# Varying a minibinder against a putative adenylate kinase

The target is a putative adenylate kinase from Saccharolobus islandicus. Its binding site combines helices rich in acidic side chains, hydrophobic patches between those charges, and a strand with neighboring loops.

Target sequence: MIIIVTGTPGVGKTVASKKLSEALNLNYLSLSQFVIENKLYTEYDELRQSYIIDEDKVKEELEKIISTSHLVIETIYPSLVSTADLVVVLRKNPFSLYNELKGRGWADIKVAENVEAEILGVISQEAREAFKDKVCEVDTTEMSTEQILNKILNKQCDGPIEWLVDTKVQRFLEELDKIISSYENDI

Starting sequence of the 65-residue minibinder: SKLEEDARRADSKTADELIEILKIHVSPDFPNEVYNLVKGSPNLAKILAIFLKHYARYKAKKLNI

Co-folded model of the target and the binder:
């Protein structure tokens, strides 16, 4: 059994993944830790203070584990996982997400890109394209981890969640794009 | 790449042009139901341009872990 727990940073993937793995007696795998520990990256982006992943190597190495294990896999890139029985996409209100990520002290461009990804629903779209009807979206805004876990276990899905229908979110998206563009154009 | 070139010019394109570009790079079934719900919005072209630029960065795997 393979369960993917995905979403942008700041939606509570780590705590939810660990609790879900414990509740179902599955092993937990953090794909980001797996990439770093096995050096499955091509370079380091100094501007974003992050590793640029080697997609082909990650898929290859991850397949060796999936073929022999039952896992909850935490990742921001669900399409790197070849198979899943359930794909949980955690979502969060973009304004709440922005505050969460700013509170971590991240660089402005890193915050802007991740909130932009949540607004655009990039991870949800990727998950639905790869896994179709196996996707369960859960809005985590102002929810406890226990509430989130109960929704997952009972398949009480909220999705698809579409922030772009709100014109305030559309204006926020434009502001985030200006932030990102200012860094790329100046470099 | 053609994707990077299209993304650099995204802000100058119409919504119809961007939809056709996104069908090529993302999926023949693009746009999804959400973008259809905002189809009449004066912001549609801008939203699609931002999506294309974001997608180009995503395909380059410059998003962090």
């Amino acid at each position: 059994m393979i369960i993917i727990v995905t979403g942008t940073p700041g939606v509570g993937k780590t705590v939810a993944s660990k609790k879900l793995s414990e509740a179902l007696n599955l092993n937990y795998l953090s794909l980001s830790q797996f990439v770093i520990e096995n050096k499955l990256y091509t370079e380091y982006d100094e501007l974003r203070q992050s590793y640029i992943i080697d997609e082909d190597k990650v898929k290859e190495e991850l397949e060796k584990i999936i073929s022999t294990s039952h896992l909850v896999i935490e990742t921001i890139y669900p399409s790197l996982v070849s198979t899943a029985d359930l794909v949980v996409v955690l979502r969060k209100n973009p304004f709440s997400l922005y505050n969460e990520l700013k509170g971590r002290g991240w660089a402005d461009i890193k915050v802007a890109e991740n909130v932009e990804a949540e607004i655009l629903g990039v991870i949800s779209q990727e998950a639905r394209e790869a896994f179709k009807d196996k996707v369960c979206e859960v809005d985590t805004t102002e929810m406890s981890t226990e509430q989130i876990l109960n929704k997952i276990l009972n398949k009480q899905c909220d999705g698809p969640i579409e922030w772009l229908v709100d014109t305030k979110v559309q204006r926020f998206l434009e502001e985030l794009d200006k932030i990102i563009s200012s860094y790329e154009n100046d470099i | 790449s053609k994707l990077e070139e299209d993304a650099r010019r995204a802000d100058s394109k119409t919504a119809d042009e961007l939809i056709e570009i996104l069908k090529i790079h993302v999926s023949p079934d693009f746009p999804n139901e959400v973008y259809n719900l905002v189809k009449g919005s004066p912001n549609l072209a801008k939203i699609l341009a931002i999506f294309l630029k974001h997608y180009a960065r995503y395909k380059a795997k410059k998003l962090n872990i």

All structures and outcomes here are computed, so they are plausible but untested by experiment. Each round mutates the binder and compares the result with the working design, the best so far. Mutations carry forward only where stated.

## The tail and the flanking helices

Round 1 makes Lys61→Arg and Ile65→Gln, a pair predicted to be advantageous. Arg61 keeps the salt bridge to target Glu55, adds one to Glu126, and hydrogen-bonds to target Ser79 and, backbone to backbone, Ile53. Its broad guanidinium group plausibly suits this polar cluster. Gln65 gives up isoleucine's packing around target Val35 and Ile36. Neither mutation is isolated, and both enter the working design.

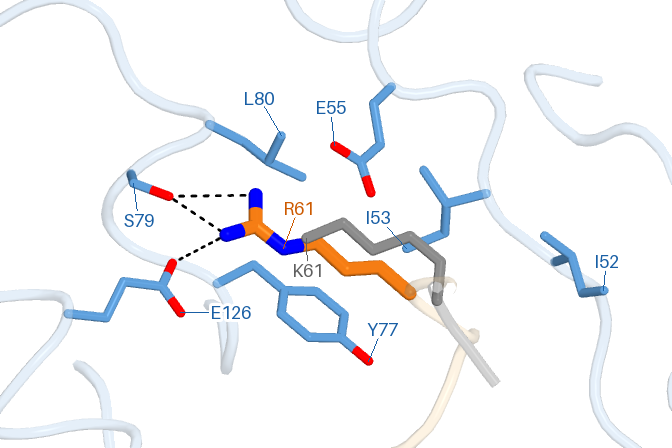
Lys61→Arg, with the old side chain gray, the new one orange, and target residues including Glu55, Ser79 and Glu126 blue. These views use one predicted model apiece and draw its polar contacts as dashes; only those that persist from model to model count as bonds in the text.

In round 2, Arg8→Met with Leu37→Tyr is predicted to be tolerated. Arg8 only grazes the target and Met8 makes no lasting contact, while Tyr37 rests on target Glu162 and Val165 as leucine does. The larger ring finds no new partner.

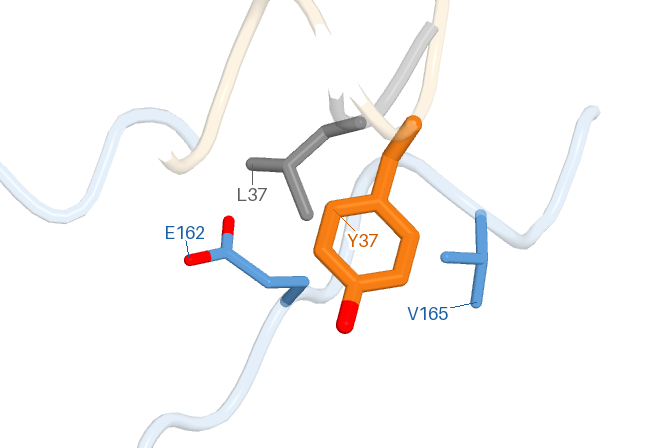
Leu37→Tyr beside target Glu162 and Val165.

Ala60→Val and Gln65→Leu, in round 3, are computed to be neutral. Valine packs against target Ile52, which alanine hardly reaches, and Leu65 hydrogen-bonds to target Lys110 through backbone. Packing lost elsewhere may offset these additions.

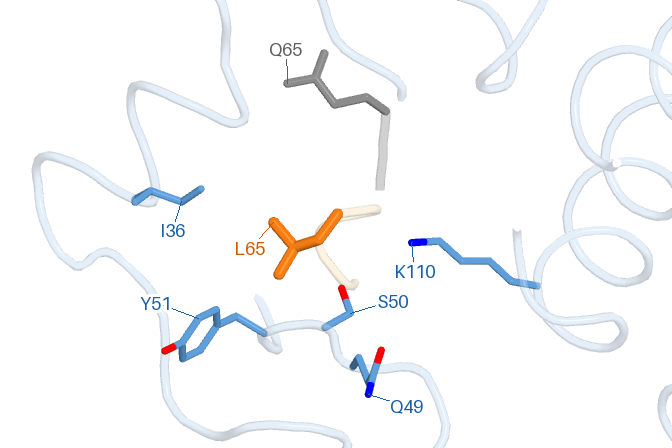
Gln65→Leu near target Ser50 and Lys110, with the old binder overlaid on the new pose.

## Helix 4 and the adjoining loops

Round 4 combines Asn43→Asp, Lys46→Arg and Arg57→Leu, and is predicted to be damaging. Asp43 exchanges a hydrogen bond to target Gln170 for a negative charge near target Glu174, whose salt bridge Arg46 preserves. Leu57 lies against target Glu113 but loses the bridges to Asp177 and Glu184. Poorer charge matching may contribute in this combination, though no single mutation can be blamed.

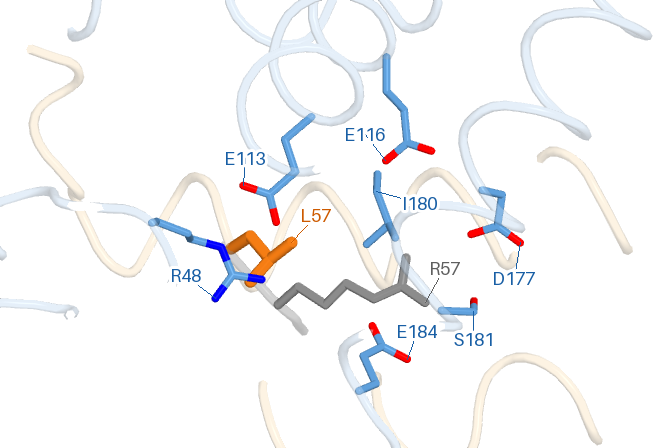
Arg57→Leu among target Glu113, Asp177 and Glu184.

For round 5, Lys46→Glu and His54→Gln are predicted to be tolerated. Gln54 stays against target Ala117 and Leu120, while its hydrogen bond moves from target Glu116 to the backbone of Glu113. Glu46 turns a salt bridge with target Glu174 into a meeting of like charges, suggesting that this bridge is dispensable.

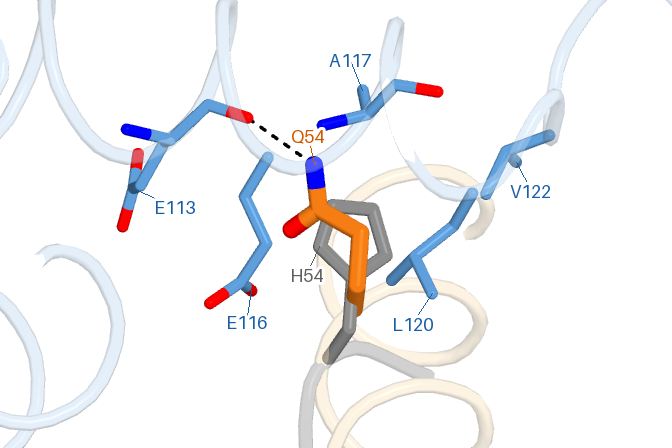
His54→Gln with target Glu113, Glu116, Ala117 and Leu120.

Round 6 tries Ile47→Leu and Tyr58→Phe, with little computed change. Leu47 keeps target Gln170 but leaves Leu164 and Leu173. Phe58 still touches target Glu113, although without a hydroxyl it loses the hydrogen bond. A salt bridge gained between binder Arg57 and target Glu116 may compensate.

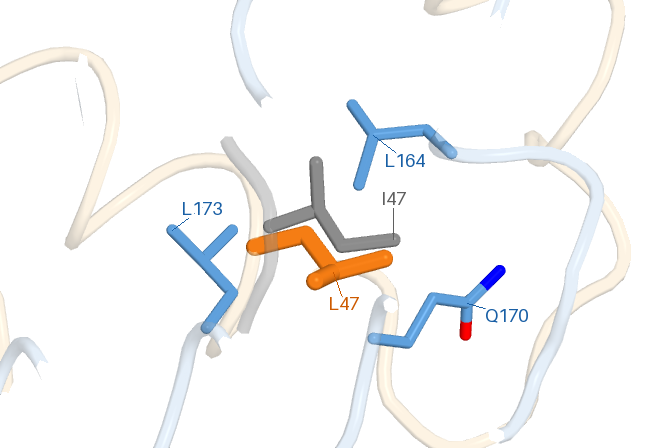
Ile47→Leu near target Leu164, Gln170 and Leu173.

His54→Thr and Lys62→Pro, in round 7, are computed to be slightly favorable. The smaller Thr54 retains the hydrogen bond to target Glu116 and the packing with Ala117 and Leu120. Pro62 keeps a backbone hydrogen bond with target Tyr77, shedding both a salt bridge to target Asp45 and a like-charge approach to Arg48. Proline may also stiffen the tail, but the two effects cannot be separated. Both mutations join the working design.

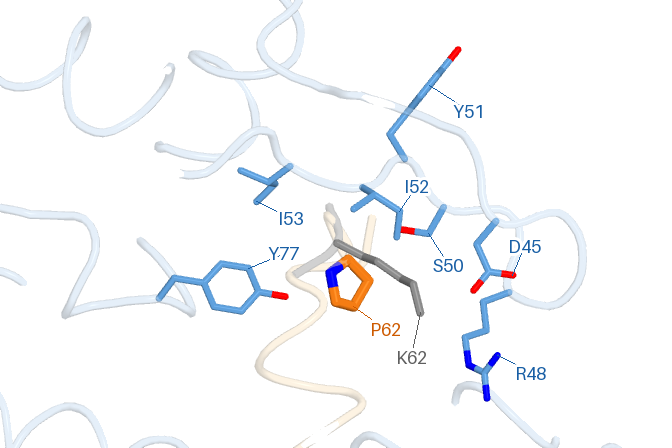
Lys62→Pro beside target Asp45, Arg48 and Tyr77.

Round 8 pairs Lys46→Arg with Thr54→Glu and is predicted to be tolerated. Arg46 moves its salt bridge from target Glu174 to Asp177. Glu54 still touches target Leu120 but replaces the hydrogen bond to Glu116 with a like-charge contact. The contacts do not explain why this costs so little.

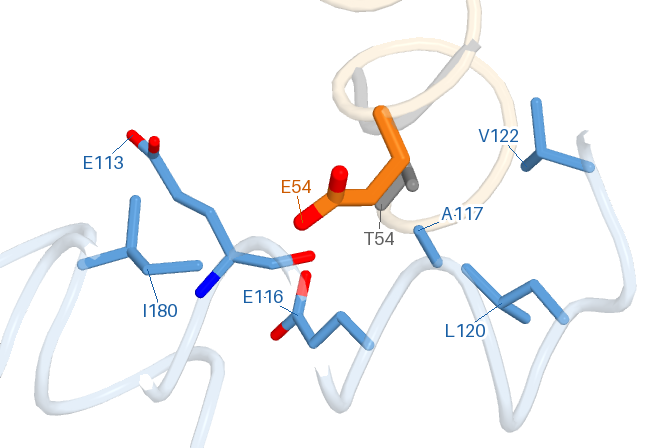
Thr54→Glu next to target Glu116 and Leu120.

## Helix 3, helix 4 and the tail

In round 9, Leu37→Asn, Asn43→Asp and Arg57→Leu are together computed to be neutral. Asn37 gains a hydrogen bond to target Glu162, Asp43 loses one to target Glu174, and Leu57 forfeits bridges to target Glu113, Glu116 and Glu184. The latter two mutations also appear in the damaging round 4, so their cost seems to depend on the accompanying sequence.

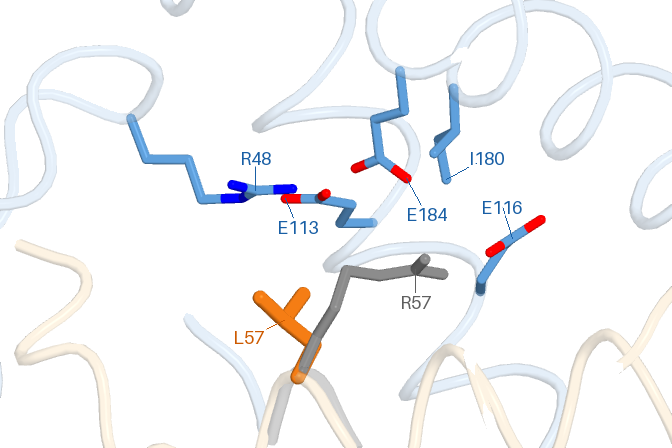
Arg57→Leu among target Arg48, Glu113, Glu116 and Glu184.

Round 10 introduces Phe30→His and Leu37→Asn, which are predicted to be tolerated. His30 hydrogen-bonds to target Gln125, whereas phenylalanine has no stable partner. Asn37 hydrogen-bonds to target Glu162 and lies against Leu164 and Val165. The new bonds bring no net gain, perhaps because polar groups must give up water to form them.

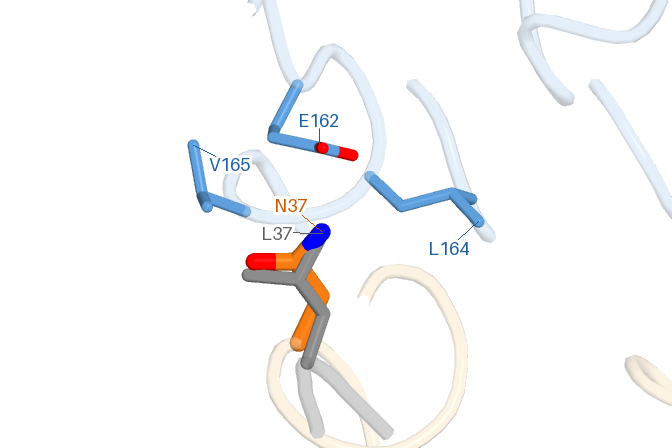
Leu37→Asn with target Glu162, Leu164 and Val165.

Tyr58→Phe and Lys59→Met leave the prediction essentially unchanged in round 11. Phe58 loses hydrogen bonds to target Glu126 and the Ile76 backbone, and Met59 loses a salt bridge to the same glutamate. The ring remains against target Tyr77, Val122 and Ile123, suggesting that its packing matters more than these polar links.

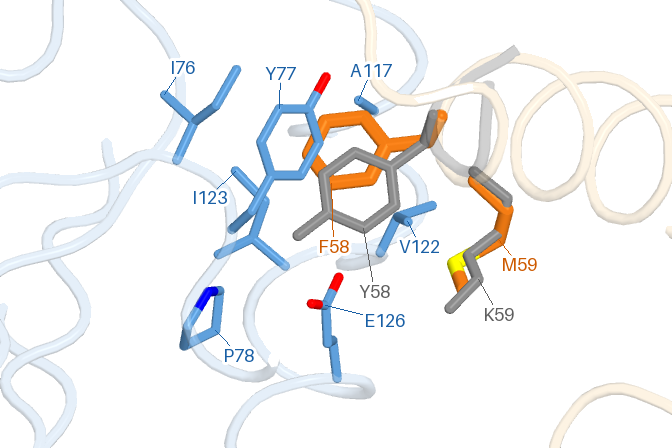
Tyr58→Phe and Lys59→Met near target Tyr77, Val122, Ile123 and Glu126.

Round 12 brings together Phe51→Val, Tyr58→Val and Arg61→Glu, and is computed to be unfavorable. The binder shifts position. Val51 still reaches target Leu120, but Val58 leaves the ring's patch for target Ile52. Glu61 loses the bridges to target Glu55 and Glu126 and settles near Ser32. Losing an aromatic ring and reversing a charge beside acids are both plausible causes.

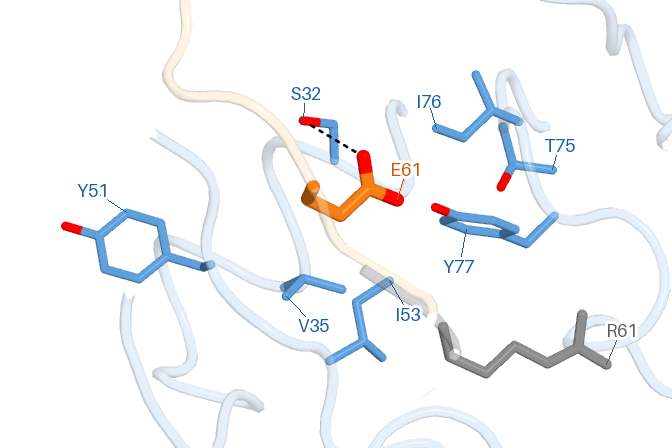
Arg61→Glu near target Ser32, Val35, Tyr51 and Ile53, with the old binder overlaid on the new pose.

Arg61→Ser with Leu63→Arg, in round 13, is predicted to be tolerated. The pose again moves, and Ser61 has no persistent contact. Leu63's packing around target Val35, Ile36 and Ile53 gives way to an Arg63 salt bridge with target Asp45. The tail apparently has an alternative arrangement that can do without Arg61.

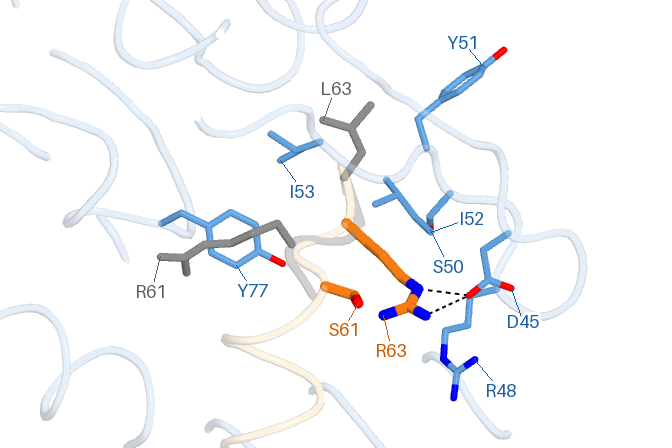
Leu63→Arg and Arg61→Ser with target Asp45, Arg48, Ser50 and Tyr77.

## Around helix 3 and the target strand

Round 14 makes Phe30→His, Pro31→Phe and Ile47→Leu, a set predicted to be strongly advantageous. Previously unengaged, position 30 now hydrogen-bonds to the backbone of target Leu120 and packs against Val122 and Gln125. Leu47 extends isoleucine's contact with target Leu173 to Gln170 and Glu174. Position 31 has no stable target contact before or after.

Nearby, binder Glu33 gains a salt bridge to target Arg128, and binder Val34 meets target Leu120 and Leu164, so helix 3 may be seated better. His30 and Leu47 each appear in earlier neutral pairs, and Phe31 is never tested alone, so the credit belongs to the combination. All three pass into the working design.

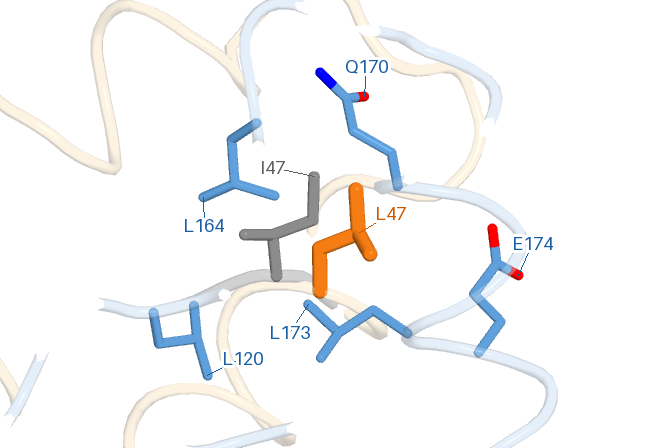
Ile47→Leu beside target Gln170, Leu173 and Glu174.

In round 15, Ser41→His and Pro62→His are computed to be neutral. His41 rests on target Gln170, which serine only brushes. His62 adds a hydrogen bond to target Asp45 and packing along Arg48, Ser50 and Ile52. Extra contact here does not improve predicted binding.

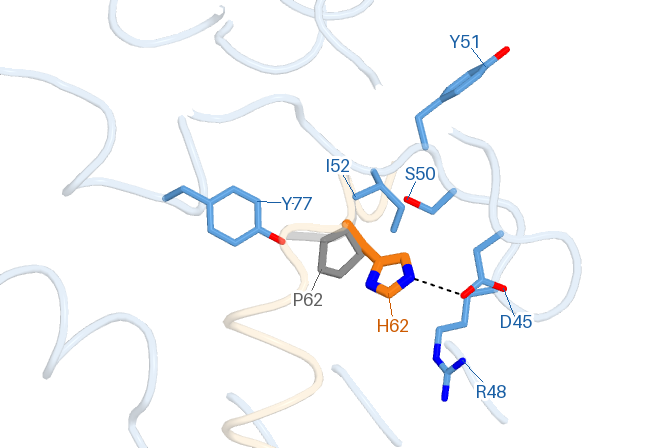
Pro62→His with target Asp45, Arg48, Ser50 and Ile52.

Round 16 tests His30→Phe, Glu33→Arg and Val38→Ile, which are predicted to be tolerated. Phe30 loses the backbone hydrogen bond but stays against target Val122 and Gln125, arguing that this bond alone does not explain round 14. Arg33 bridges to target Glu162 in place of Arg128, and Ile38 keeps target Leu164 while leaving Gln170.

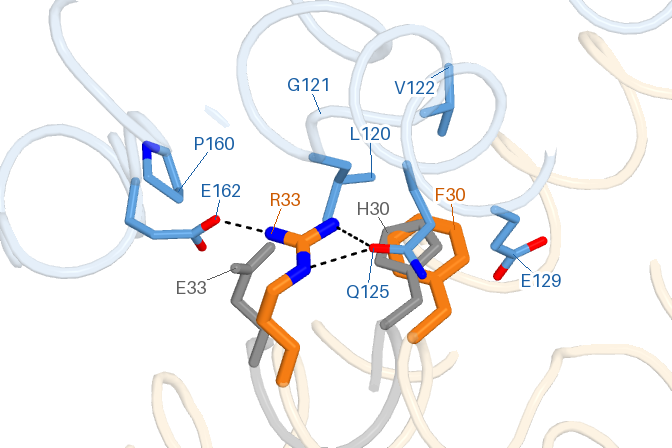
His30→Phe and Glu33→Arg near target Val122, Gln125 and Glu162.

Glu33→Arg, Val34→Ile and Pro62→Lys make little computed difference in round 17. Ile34 preserves the packing with target Leu120 and Leu164. Arg33 pairs with target Glu162 but approaches Arg128, while Lys62 pairs with target Asp45 but approaches Arg48. Attraction and repulsion may roughly cancel at both sites.

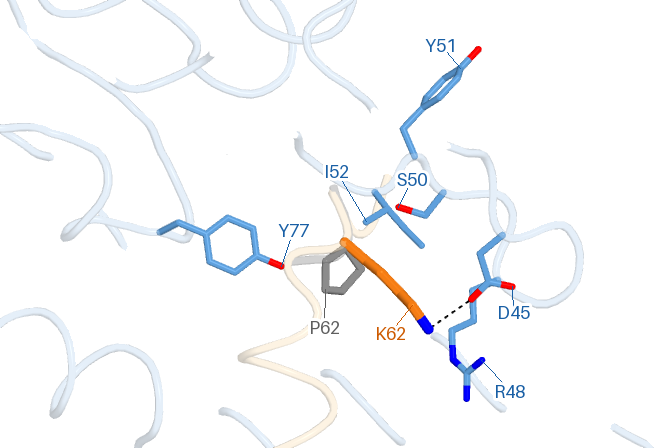
Pro62→Lys beside target Asp45, Arg48 and Tyr77.

## The whole interface

The best design overall comes from round 14 and is predicted to be far better than the start. It carries Phe30→His, Pro31→Phe, Ile47→Leu, His54→Thr, Lys61→Arg, Lys62→Pro and Ile65→Gln, and its interface is modelled with confidence.

Final sequence: SKLEEDARRADSKTADELIEILKIHVSPDHFNEVYNLVKGSPNLAKLLAIFLKTYARYKARPLNQ

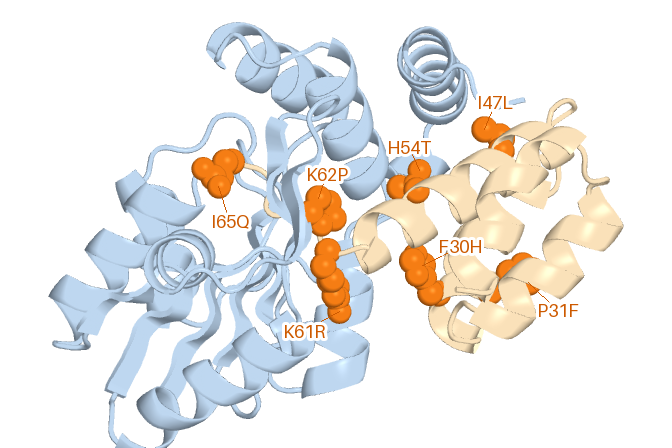
The final complex, with the target pale blue, the binder pale orange, and side chains that differ from the start as orange spheres.

The predictions favor hydrophobic side chains at binder positions 34, 38, 47, 50 and 51, covering target Leu120, Leu164 and Leu173. Binder His30, Phe31 and Leu47 are favored as a set. An aromatic ring, tyrosine or phenylalanine, suits position 58, and Thr54 with Pro62 offers a slight benefit.

Around this packing, binder Lys53, Arg57 and Arg61 meet the target's acids, with Arg61 favored alongside Gln65. Individual salt bridges often appear replaceable, and positions 33 and 46 accept either charge in the combinations tried. The predictions disfavor shrinking the rings at 51 and 58 while making 61 acidic. They also advise caution about an acid at 43 combined with loss of Arg57, a pairing that is damaging in one setting and tolerated in another.